# Tuning a minibinder against a bacterial death domain-containing protein

The target sequence, from a bacterial death domain-containing protein: MPAVVVANEWVETARLFGDPENVITDALRNYSIEQCQQRINQAVAQITGYKQQYHCDYKHFHRAIQIDESFLTQIEAQNPLWEEDTMEWEYWLEEQQVWLNRLGDILRR

The starting 69-residue minibinder: SDEMQKQLLKILRTAYENGLDPQAVINVVEFMEDNDVEPTDEMRELIEEAAEGADEEDAEFFREFLDRN

Predicted structure:
Amino acid sequence: MPAVVVANEWVETARLFGDPENVITDALRNYSIEQCQQRINQAVAQITGYKQQYHCDYKHFHRAIQIDESFLTQIEAQNPLWEEDTMEWEYWLEEQQVWLNRLGDILRR
Amino acid sequence: SDEMQKQLLKILRTAYENGLDPQAVINVVEFMEDNDVEPTDEMRELIEEAAEGADEEDAEFFREFLDRN
């Protein structure tokens, strides 16, 4: 198992709360859970922002830009950066999935 | 597990506060199915709310999940 050097002042701090190894492990686990939550929440906020901007969810948007020329013409007129938005919207949906899986892995430990 | 339910509930609450986009909720429900996570009563309420705002296909997906669990 790889070893990481922890400064003595943090070991002393951990000792205030219990066995230092357990305290440090629990602190890292909790930090990691919170970091996953923050990234999931960021992704959800971005996804919701695009839904509000385009007045539809991603599934409808993605389908419509491929098969509905009237819809595509409308969004091209309103937002010339729609292709970049499509890529970012899909990216944030994928990010949510990635961080959900990572959160699940941590919670199962 | 209770911890898994708690963390997923936080995610659903945030999605609700931001407008409850069906696709974001679908990702959570698919995760719950893949990991055998039972929804709490509050989670059920949020998923039902998402179903009300979703298209027919997504609403059916949500309601079938709720019927199975």

The site was mostly helical. Binder helix 1 ran along the target from R29 and L107, past Q37 and I40, to T48. Helix 2 lay against target L93, Q96, Q97 and L100 and reached R108, while an acidic cluster at the start of binder helix 4 faced target K59.

All structures and effects here were computed, and none was measured. Each candidate was built on, and compared with, the best design up to that point, called the reference.

## 1. A24->S

A24->S, in binder helix 2, was predicted to strengthen binding. The alanine had rested against target V44 and made a backbone hydrogen bond to Q96. Serine gave up the V44 contact and hydrogen-bonded to Q96 through its side chain, so a small polar group seemed to suit this spot. The candidate became the reference.

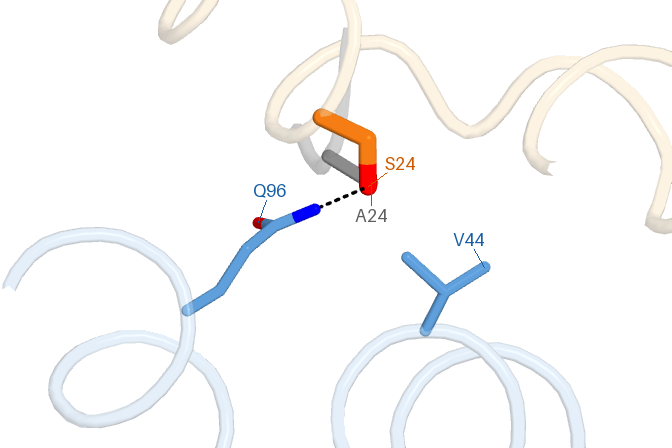
Binder A24->S near target V44 and Q96, with the old side chain gray, the new one orange and target residues blue. Throughout, dashed lines are the polar contacts of just the one model drawn; the description keeps to bonds found in a majority of the models.

## 2. E57->P

The mutation E57->P, in binder helix 4, was computed to be unfavorable and was dropped. The glutamate had formed a salt bridge with target K59, whereas proline made no lasting contact. Binder D55 also lost its bridge to K59, suggesting that the damage spread through the acidic cluster.

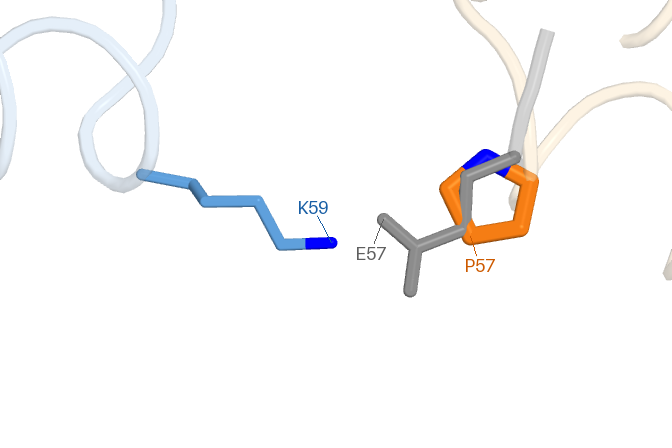
Binder E57->P beside target K59.

## 3. N35->H

N35->H was predicted to be neutral. At this helix 2 position, histidine preserved the asparagine's hydrogen bond to target R108 and added some packing against it. Either side chain could apparently serve as the arginine's partner, and the reference kept N35.

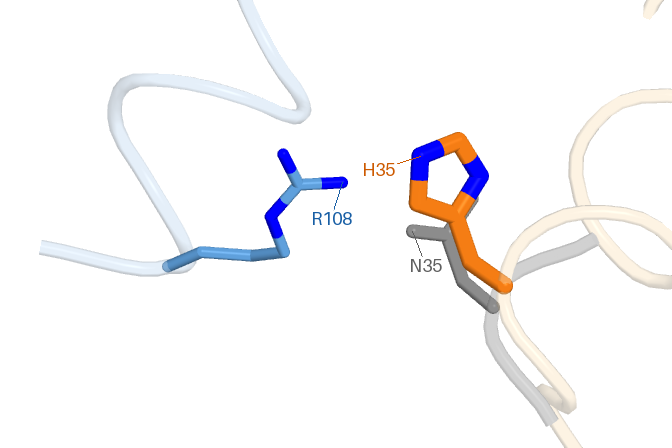
Binder N35->H beside target R108.

## 4. S24->R

With S24->R, binding was predicted to weaken greatly. Arginine lost the serine's hydrogen bond to target Q96, instead lying against V44 and bonding to T48. Binder T14 also lost its hydrogen bond to target N41 and its contact with V44. The long, charged side chain was probably too much for this space, and serine stayed.

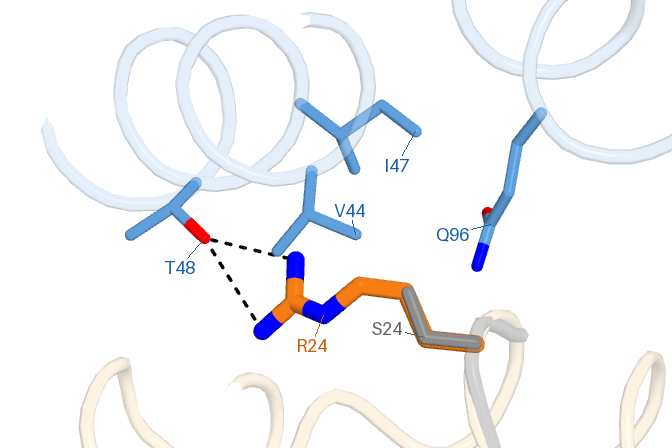
Binder S24->R among target V44, I47, T48 and Q96.

## 5. N18->T

N18->T, in binder helix 1, was expected to make little difference. Asparagine had touched target V44 and T48, with a backbone hydrogen bond to the latter; threonine retained only the T48 packing. Small gains elsewhere, such as binder M4 meeting target G104, may have compensated. The mutation was not kept.

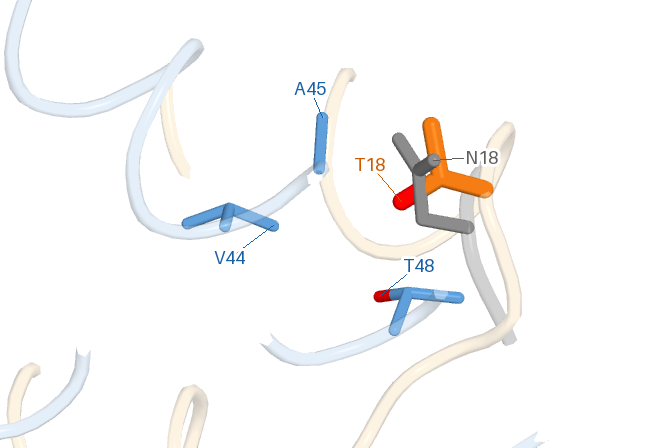
Binder N18->T near target V44, A45 and T48.

## 6. Q7->D

Q7->D was computed to be highly unfavorable and was discarded. From helix 1, the glutamine had leaned on target I33 and L107 and hydrogen-bonded to Q37 through both side chain and backbone. The shorter aspartate lost I33 and the side-chain bond. It also put a charge beside hydrophobic L107, which likely added to the cost.

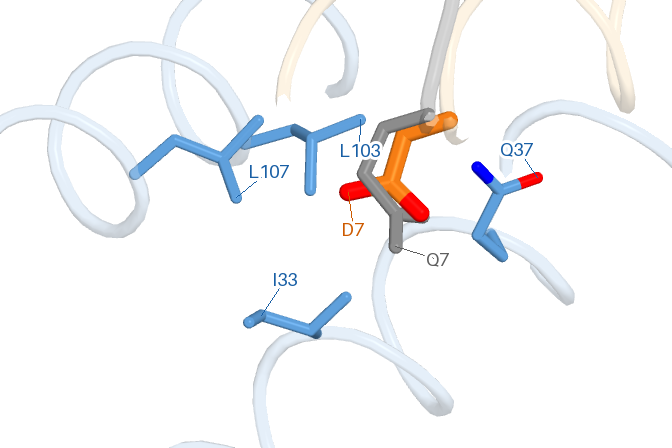
Binder Q7->D among target I33, Q37, L103 and L107.

## 7. E3->R

Reversing a charge with E3->R was expected to hurt. Near the binder's N-terminus, the glutamate had paired with target R29 and touched L107. Arginine lost both interactions and placed a positive charge near R29, plausibly turning attraction into repulsion. The reference retained E3.

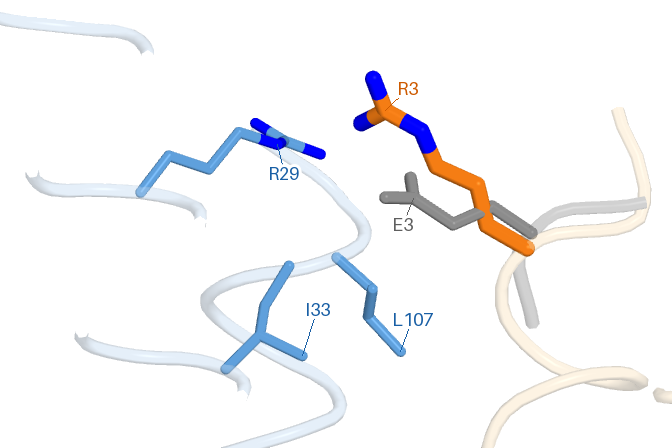
Binder E3->R near target R29, I33 and L107.

## 8. I11->V

Shortening a helix 1 side chain with I11->V was predicted to be beneficial. Isoleucine had contacted target I40, and valine reached both I40 and L100. A smaller residue gaining a neighbor suggested that the helix had settled a little differently on this hydrophobic patch. Carrying S24 and V11, the candidate became the reference.

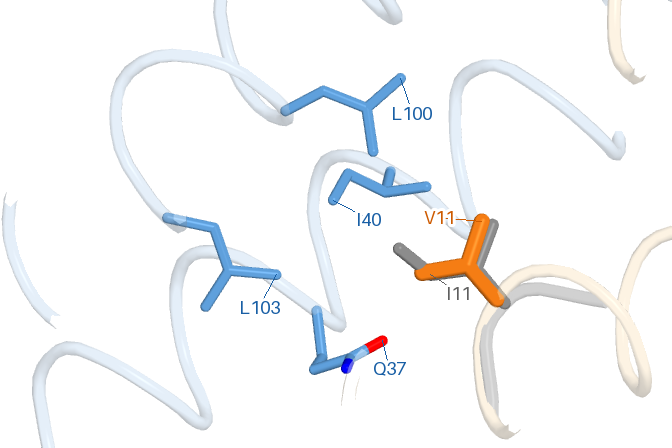
Binder I11->V among target Q37, I40, L100 and L103.

## 9. S24->F

S24->F was predicted to be deleterious. In this reference, the serine bonded to target Q96 through its backbone. Phenylalanine traded that bond for packing against I40, V44 and Q96, while binder V11 lost target L100 and binder D21 lost target I47. As with arginine, bulk here appeared to disturb the surrounding fit, so S24 remained.

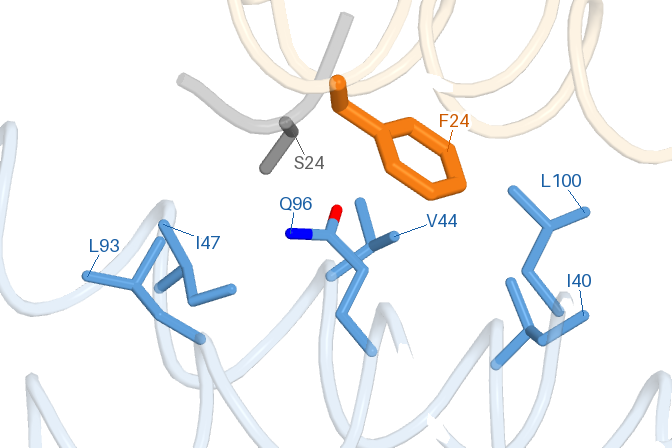
Binder S24->F among target I40, V44, I47, L93, Q96 and L100.

## 10. T14->N

T14->N, in helix 1, was expected to help. Threonine had both touched and hydrogen-bonded to target N41, yet asparagine kept only the packing. Farther away, binder Q23 gained a hydrogen bond to the backbone of target Y58. The local contacts did not explain the improvement. N14 joined S24 and V11 in the new reference.

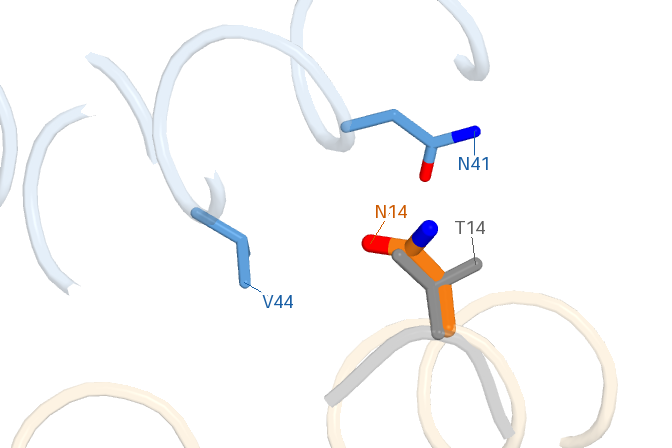
Binder T14->N near target N41 and V44.

## 11. E45->A

For E45->A, the computed effect was negligible. The position lay in binder helix 3, away from the interface, and neither residue held a contact with the target. The reference was left unchanged.

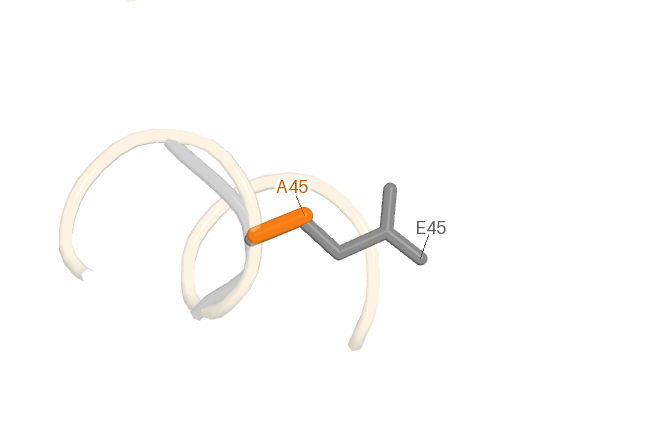
Binder E45->A, with no target residue close enough to draw.

## 12. D58->I

D58->I, in binder helix 4, was predicted to weaken binding. The aspartate had bridged to target K59 while sitting close to the like charge of target D57. Isoleucine removed that repulsion but could only rest against K59, and binder D55 lost its salt bridge too. The charge pairing seemed worth more than the repulsion cost, and the candidate was set aside.

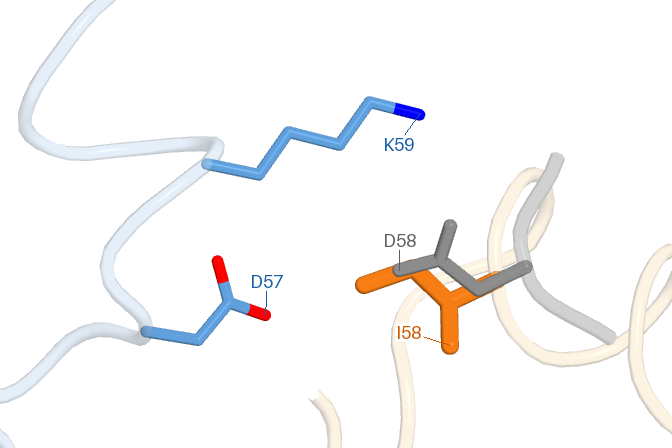
Binder D58->I beside target D57 and K59.

## 13. D58->G

D58->G was computed to be unfavorable. Glycine gave up the K59 salt bridge and held no target contact, and binder Q23 lost its hydrogen bonds to the backbone of target Y58 and K59. Glycine may also have loosened the helix, but the missing carboxylate, shared with the isoleucine candidate, was the simpler explanation. Binder D58 stayed.

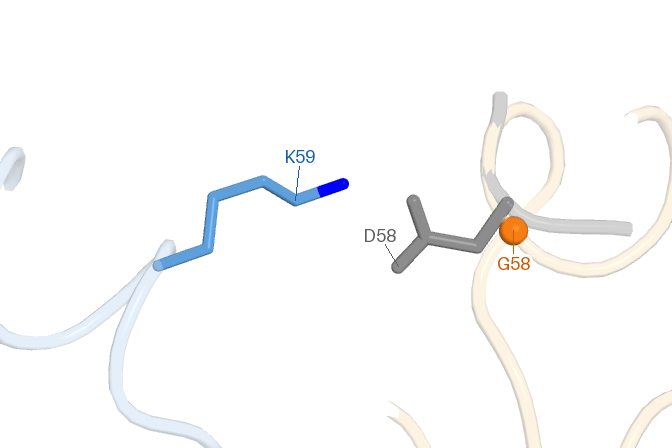
Binder D58->G beside target K59.

## 14. E30->Y

E30->Y was expected neither to help nor to hurt. The helix 2 glutamate had only grazed target Q97, and tyrosine found no stable partner. With so little at stake at this edge of the interface, the ring apparently added nothing, and it was not adopted.

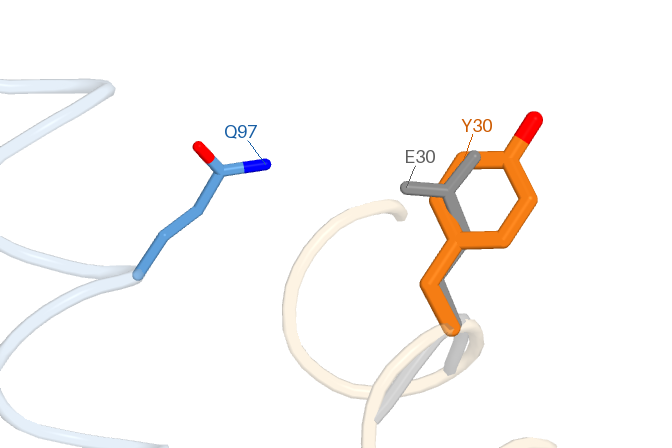
Binder E30->Y near target Q97.

## 15. V11->M

Lengthening the side chain with V11->M was expected to hurt. Methionine met the same target residues as valine, I40 and L100, but binder Q23 lost its hold on target D57, Y58 and K59. The longer, more flexible side chain may have shifted how the binder sat. Valine was retained.

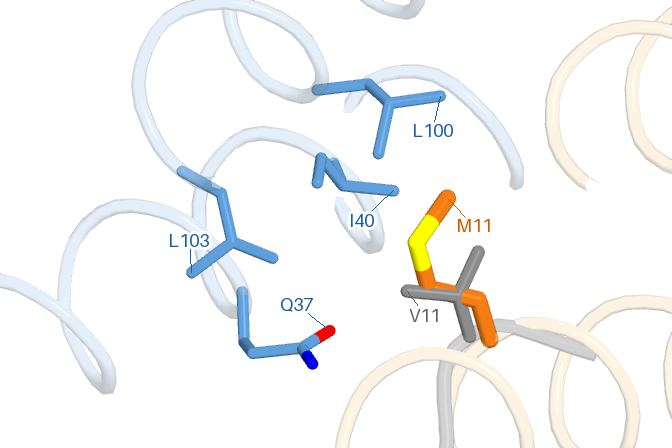
Binder V11->M among target Q37, I40, L100 and L103.

## 16. V11->I

The reversion V11->I was predicted to be neutral. Isoleucine kept target I40 and exchanged L100 for Q37. Valine's earlier advantage thus did not reappear with binder N14 present, leaving it doubtful that the L100 contact mattered much. The reference kept V11.

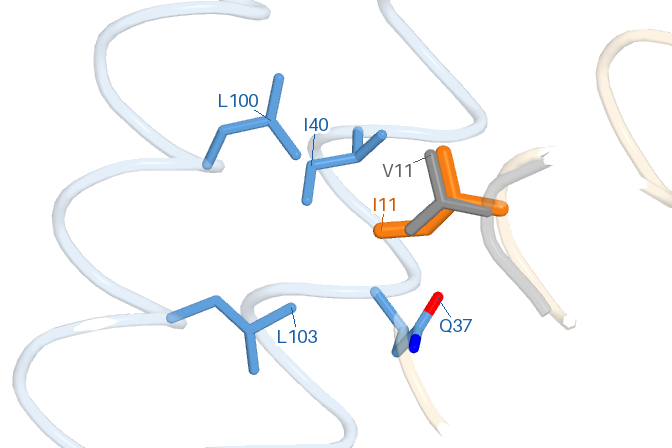
Binder V11->I among target Q37, I40, L100 and L103.

## The resulting design

The best design was candidate 10, carrying I11->V + T14->N + A24->S. It was predicted to bind far better than the starting design, and its interface was modelled with confidence.

Its sequence: SDEMQKQLLKVLRNAYENGLDPQSVINVVEFMEDNDVEPTDEMRELIEEAAEGADEEDAEFFREFLDRN

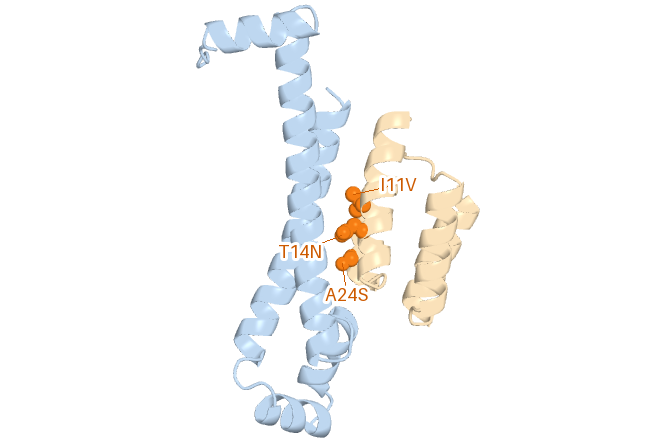
The whole final complex, with the target pale blue, the binder pale orange and side chains that differ from the start shown as orange spheres.

## What this target wants from a binder

In the middle of the interface, the predictions favored compact side chains. Binder position 24, facing target Q96, did best with serine, and the bulky arginine and phenylalanine were both disfavored despite making new contacts. Position 11, over target I40, suited a beta-branched hydrophobe, valine or isoleucine, over methionine. Position 14, against target N41, favored asparagine over threonine, for reasons that remained unclear.

Toward the edges, the predictions favored matched polar partners. Binder position 7 called for the reach of an uncharged glutamine, spanning target I33, Q37 and L107, and aspartate there was among the costliest changes. Acidic residues were preferred at binder position 3, opposite target R29, and at 57 and 58, opposite target K59. Reversing the first charge or removing either of the others was best avoided.

Binder positions 18, 30, 35 and 45 each tolerated the one substitution tried. Binder M4 and F31 supplied hydrophobic packing around target L100, G104 and L107, and binder Q23 and N27 supplied hydrogen bonds, but these were never mutated, so their predicted preferences remained untested.